User: The target is a BrnT family toxin, part of a bacterial toxin-antitoxin system.

Target sequence: MRVEGFLWDDDNVEHIARHDVYPFEVEEVFEARNYTYRVKGKRGDERFVTLGQTLDSRYLTVVWALREKLVYVITARDSTQSERRLLQKRGKGRR

Starting minibinder, 87 residues: DEEEIEKIFKKAEEVFKELIEKYEKVVRKKLGEGIKVLKAFKVKPKVGIAHVFFLVGGKLFMKRFTDISSPESIEKQFKELIKEILQ

What is the site like?

Expert: It spans helices and loops, with a hydrophobic patch of Trp8, Val13, Tyr22, Pro23 and Phe24 among acidic residues such as Asp20, Glu25, Glu27, Glu28 and Asp56. The binder lays three strands across it. Every structure and outcome here is a computed prediction, and none is a laboratory measurement.

User: The first round is K42E. The binder's Lys42, on strand 1, forms salt bridges with target Asp20 and Glu25, hydrogen-bonds to the Asp20 backbone and rests against Tyr22. What is the expected affinity change?

Expert: A large decrease. The variant has no reliable predicted placement on the target. A carboxylate between two acidic residues probably turns attraction into repulsion.

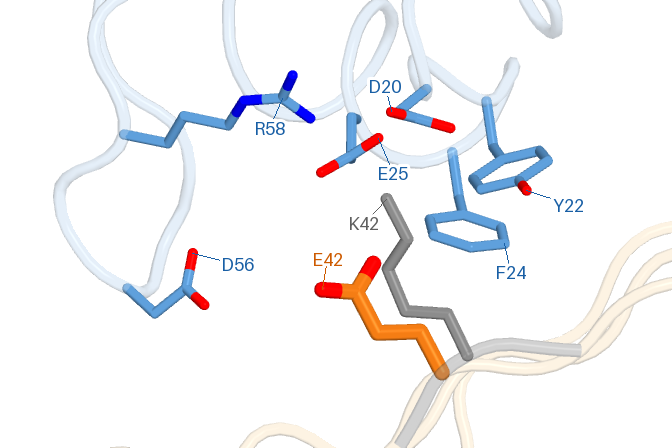
K42E is shown with the old side chain gray, the new one orange, and target residues including Asp20, Tyr22 and Glu25 blue. Dashes in these pictures mark polar contacts in a single prediction; a bond that most other predictions lack is treated as absent in the text.

User: Is K44I with F78M an upgrade? Lys44, on strand 1, pairs with target Glu25, Glu28 and Asp56, while Phe78, in helix 2, makes no lasting target contact.

Expert: No, a predicted downgrade. Ile44 leans on target Leu55, Met78 stays out of the interface, and binder Lys42 loses hold of Asp20 and Tyr22. The missing salt bridges are a likely cause, though F78M could contribute.

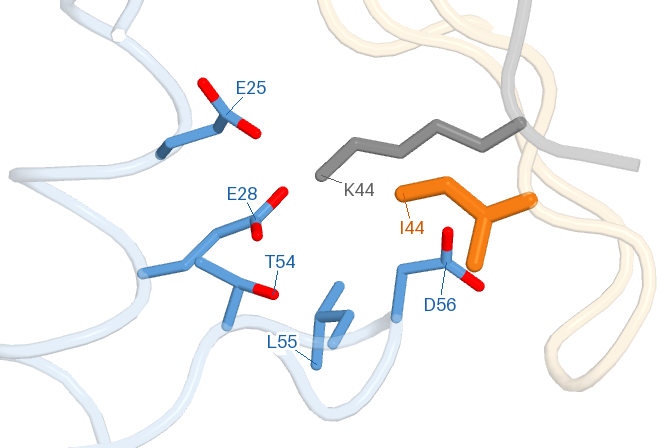
K44I appears beside target Glu25, Glu28, Leu55 and Asp56.

User: Would K44I with R64V hurt how this binder sticks? Arg64, on strand 3, lies against target Phe24 and forms a salt bridge with Glu28.

Expert: Yes, it's predicted to hurt badly. Ile44 touches target Asp56, Val64 has no stable partner, and binder Lys42 again lets go of Asp20. Removing two positive charges probably suits this acidic surface poorly.

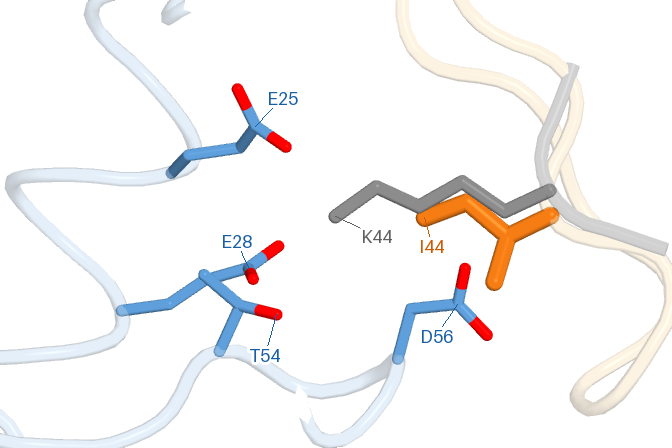
K44I is drawn with target Glu25, Glu28 and Asp56.

User: His51, on strand 2, touches target Phe24 and hydrogen-bonds to Glu28. Met62, on strand 3, covers target Pro23, Phe24 and Glu27. Does H51F with M62L make the binder stickier?

Expert: No, far less sticky in the prediction, with no dependable bound arrangement. Phenylalanine adds bulk and cannot keep the hydrogen bond, while branched leucine may fit less easily than flexible methionine. Either could be responsible.

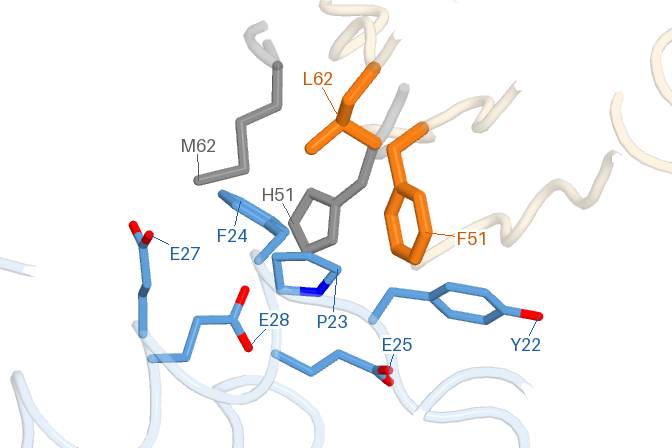
H51F and M62L are shown near target Pro23, Phe24, Glu27 and Glu28.

User: Does F41Y with K44S reduce binding? Phe41, on strand 1, makes a backbone hydrogen bond to target Tyr22, and Lys44 has its acidic partners.

Expert: Yes, it reduces predicted binding. Tyr41 has no steady contact, Ser44 hydrogen-bonds to target Asp56, and binder Lys42 trades Asp20 for Asp56. A short, neutral serine probably cannot stand in for lysine, although its effect isn't separated from that of F41Y.

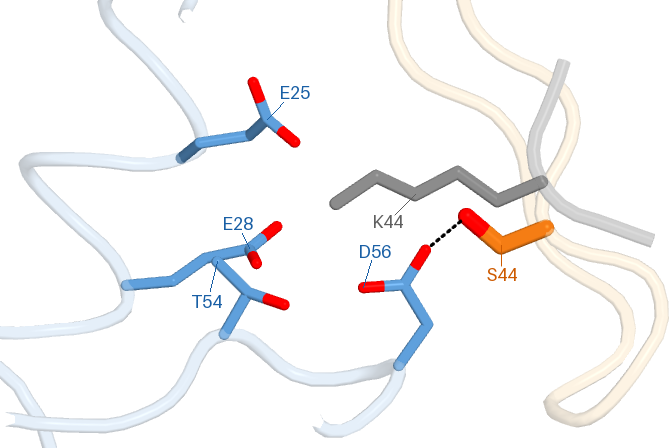
K44S appears with target Glu25, Glu28 and Asp56.

User: Would K42S with L60W tighten or loosen the grip? Lys42 bridges target Asp20 and Glu25, and Leu60, on strand 3, sits against target Trp8 and Pro23.

Expert: It is expected to loosen it greatly, and no convincing complex emerges. Serine lacks lysine's reach and charge, and tryptophan may crowd its neighbours.

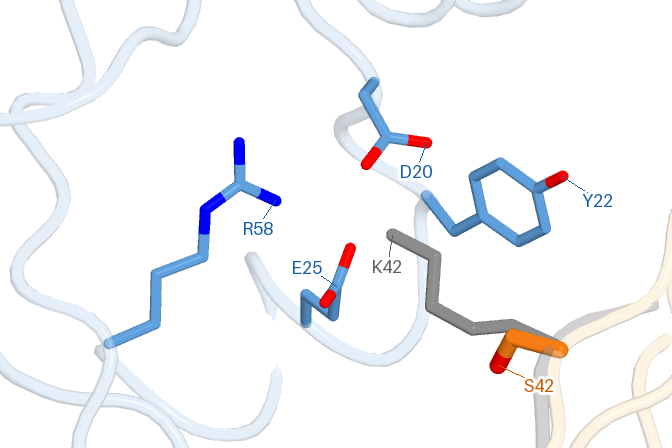
K42S is laid onto the earlier design's pose beside target Asp20, Tyr22 and Glu25.

User: Lys63, on strand 3, only grazes target Phe24. What is the expected affinity change for K63Q?

Expert: A large decrease, with the binder's placement left uncertain. That faint contact doesn't explain it, though losing positive charge near an acidic target may matter.

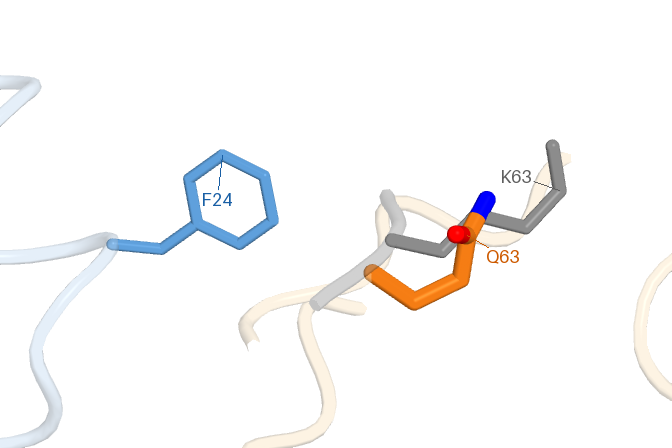
K63Q is overlaid on the earlier design's pose near target Phe24.

User: Is G58N with K63F an upgrade? Gly58, in a binder loop, brushes target Trp8 and Asp10, much as Lys63 brushes Phe24.

Expert: No, a steep predicted downgrade, without a trustworthy pose. The loop may need glycine's flexibility. Both variants lacking Lys63 also fare badly, which hints at a role for it beyond direct contact.

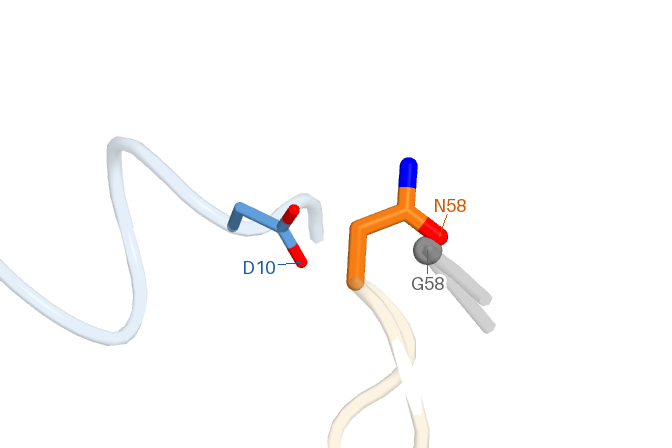
G58N is placed on the earlier design's pose next to target Asp10.

User: Would H51L with R64G hurt binding? The binder's His51 and Arg64 both contact target Phe24 and Glu28.

Expert: Yes, it's predicted to hurt a great deal, and no clear docking results. Neither new residue can bond to Glu28 through a side chain, and glycine may destabilize the strand. The starting sequence remains the best design so far.

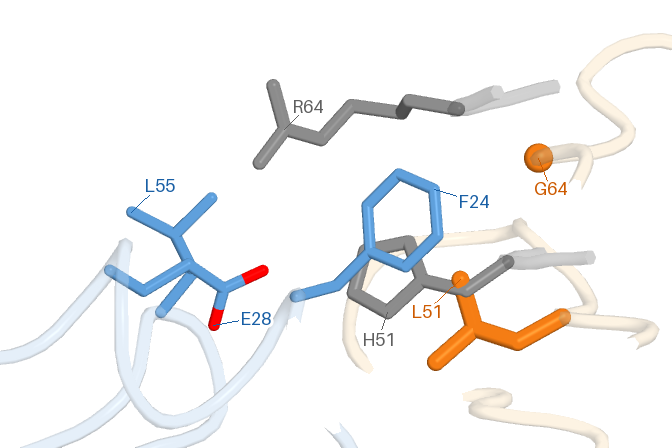
H51L and R64G are drawn with target Phe24, Glu28 and Leu55.

User: Does M62Q make the binder stickier? Met62 rests on target Pro23, Phe24 and Glu27.

Expert: Yes, stickier, as modelled. Gln62 still lies against Phe24 and adds hydrogen bonds to that residue's backbone and to Glu27. Glutamine has roughly methionine's reach, and its amide seems to suit the polar edge of the patch. This becomes the best design so far, so M62Q carries forward.

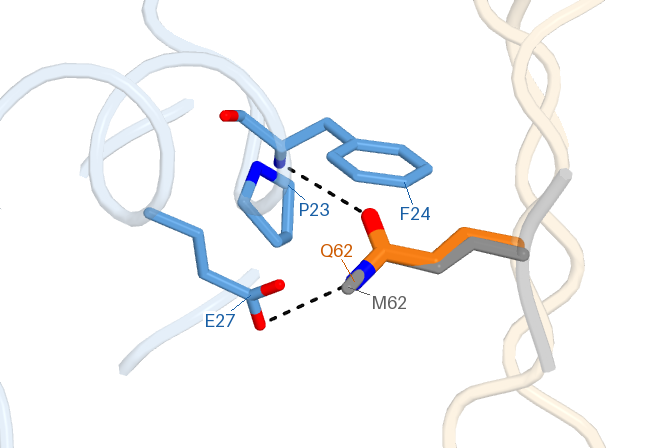
M62Q is shown beside target Pro23, Phe24 and Glu27.

User: On that background, does A40G with K42R reduce binding? Ala40, on strand 1, touches target Tyr22, and Lys42 engages Asp20, Tyr22 and Glu25.

Expert: No, it increases predicted binding. Arg42 keeps lysine's partners and also reaches target Phe24, while Gly40 hardly meets Tyr22. Binder Leu38 and Phe53 gain contact with Val13 and Phe24 respectively, though some links go, including binder Phe41's backbone hydrogen bond. Arginine's broad, charged end may combine pairing with packing, but glycine could share the credit. Both replacements join the best design so far.

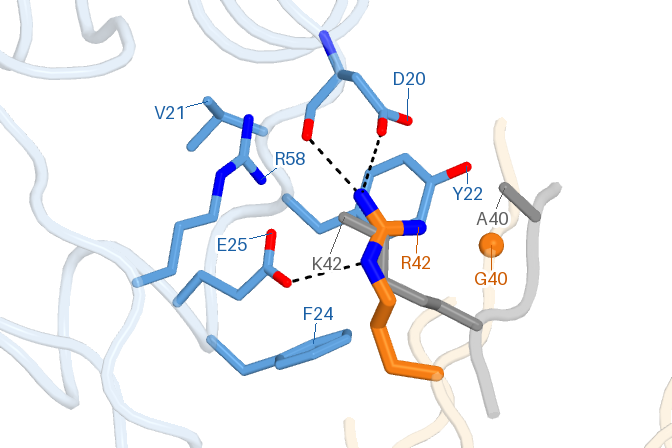
K42R and A40G appear with target Asp20, Tyr22, Phe24 and Glu25.

User: Would F53S tighten or loosen the grip? Phe53, on strand 2, now covers target Val13, Tyr22, Pro23 and Phe24.

Expert: Loosen it sharply, by the prediction. Ser53 makes no lasting contact, probably leaving the middle of the hydrophobic patch uncovered.

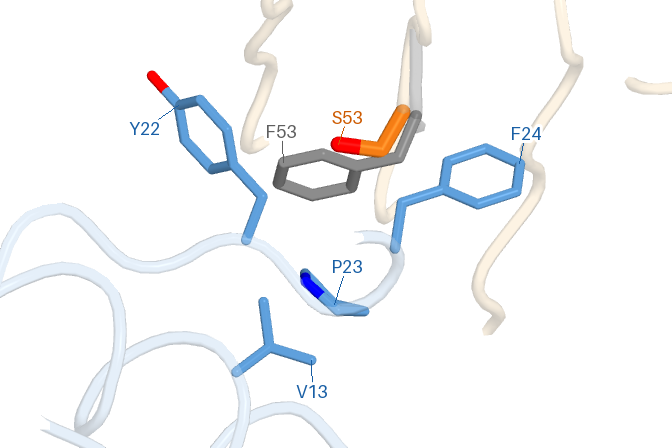
F53S is drawn with target Val13, Tyr22, Pro23 and Phe24.

User: What is the expected affinity change for R42K with F53M? Arg42 holds target Asp20 and Glu25 and shares Tyr22 and Phe24 with Phe53.

Expert: A decrease. Lys42 retains arginine's contacts, while Met53 reaches Val13, Tyr22 and Pro23 but misses Phe24, and binder Leu38 leaves Val13. That suggests the ring covers the patch better, though the return to lysine may also cost something.

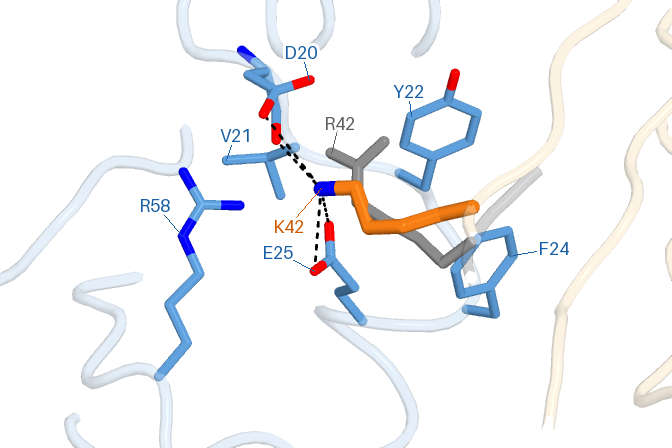
R42K is shown near target Asp20, Tyr22, Phe24 and Glu25.

User: Is R42M alone, replacing that same salt-bridging arginine, an upgrade?

Expert: No, a large computed downgrade. Met42 lies against target Tyr22 and Glu25, without the salt bridges or the hydrogen bond to the Asp20 backbone. Length without charge appears insufficient here.

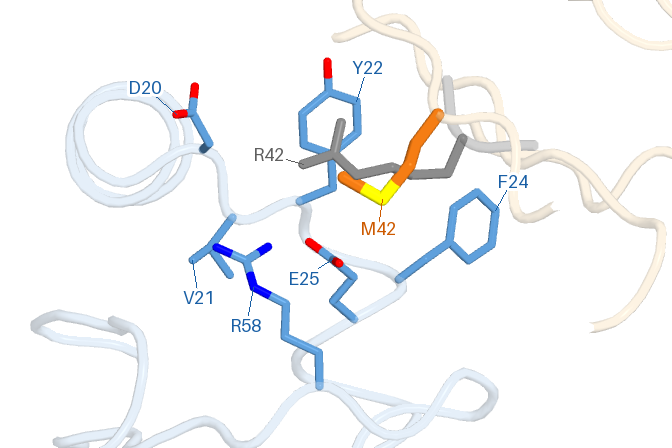
R42M appears beside target Asp20, Tyr22 and Glu25.

User: Arg42 also sits near the target's positively charged Arg58. Would R42E hurt how the binder sticks?

Expert: Yes, it's predicted to hurt severely. Glu42 touches target Tyr22 but lies close to the like charges of Glu25 and Asp56, and binder Phe53 loses Pro23 and Phe24. As with K42E, the surrounding acids seem to outweigh Arg58.

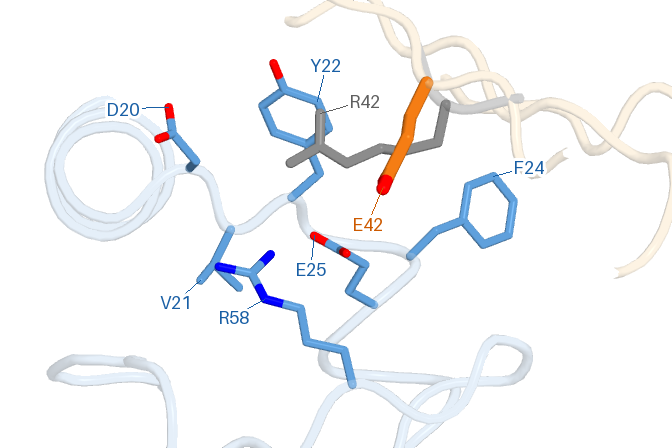
R42E is drawn among target Asp20, Tyr22, Glu25 and Arg58.

User: Does R42M with F53Y make the binder stickier? These replace the arginine between the acids and the ring over the hydrophobic patch.

Expert: No, it should be much less sticky, according to the prediction. Met42 again forms no salt bridges, and Tyr53 contacts only target Val13 and Tyr22. R42M fares very poorly by itself, so this round says little about tyrosine.

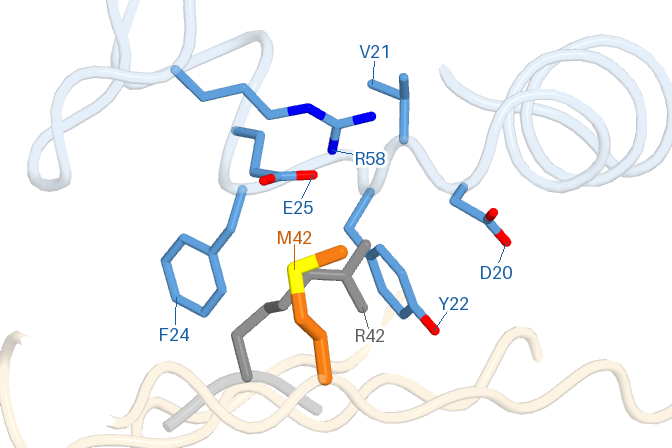
R42M is shown with target Asp20, Tyr22, Phe24 and Glu25.

User: Does H51N with V52A reduce binding? On strand 2, His51 touches target Phe24 and hydrogen-bonds to Glu28, while Val52 just skims Phe24.

Expert: No, modelled binding increases. Asn51 stays against Phe24 without the Glu28 bond, and Ala52 remains marginal. Binder Arg64 gains a salt bridge with target Glu31, while Arg42 loses its packing on Glu25 but keeps the charge pairing. Smaller side chains may let the sheet settle differently, though neither replacement is tested alone. Both are kept in the best design so far.

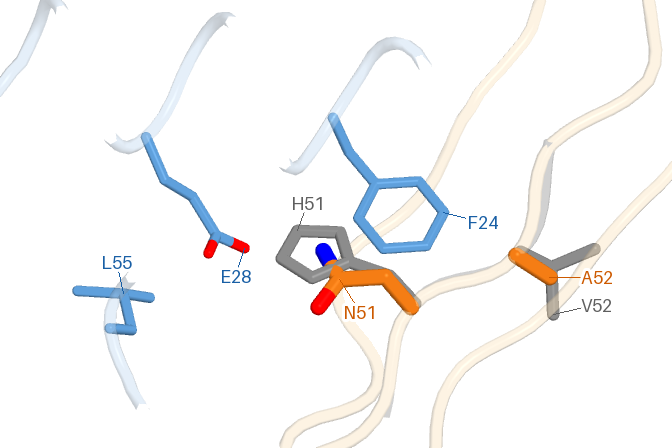
H51N and V52A appear near target Phe24, Glu28 and Leu55.

User: Would L60N tighten or loosen the grip? Leu60 still rests on target Trp8 and Pro23.

Expert: Likely neither, as predicted binding is about the same. Asn60 keeps Trp8 but loses Pro23, binder Leu55 picks up target Trp8 and Asp9, and binder Gln62 loses its bond to the Phe24 backbone. The gains and losses may cancel, and Leu60 stays.

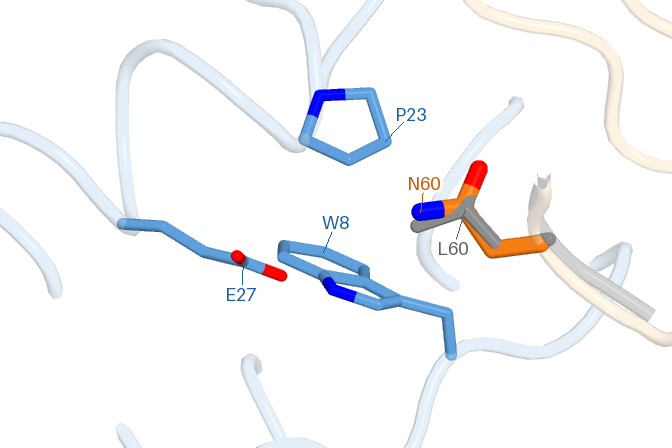
L60N is drawn beside target Trp8, Pro23 and Glu27.

User: Which design is best overall?

Expert: The one carrying A40G, K42R, H51N, V52A and M62Q. It is predicted to bind far better than the start, with a confidently modelled interface.

Final sequence: DEEEIEKIFKKAEEVFKELIEKYEKVVRKKLGEGIKVLKGFRVKPKVGIANAFFLVGGKLFQKRFTDISSPESIEKQFKELIKEILQ

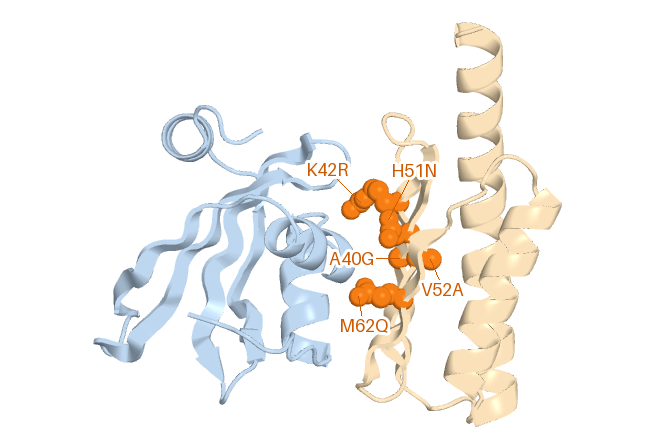
The whole final complex shows the target in pale blue and the binder in pale orange, with side chains that differ from the start as orange spheres.

User: What does this target want from a binder?

Expert: The predictions favor a hydrophobic centre bordered by positive and polar side chains. The binder's Phe53 covers target Val13, Tyr22, Pro23 and Phe24, supported by binder Leu38, Leu55 and Leu60, the last of which tolerates asparagine. Position 42 needs a long, positive side chain for target Asp20 and Glu25, with arginine in the best design. Binder Lys36, Lys44 and Arg64 pair with target Glu14, Glu28 and Glu31 respectively. Glutamine suits position 62, bonding to target Glu27 and the Phe24 backbone, and the smaller Asn51 and Ala52 are favored as a pair.

The predictions argue against an acidic or neutral residue at binder position 42, serine at 53, and replacing Lys63. Variants that remove Lys44 or Arg64, or put a hydrophobic residue at 51, also fare poorly, though always alongside another replacement.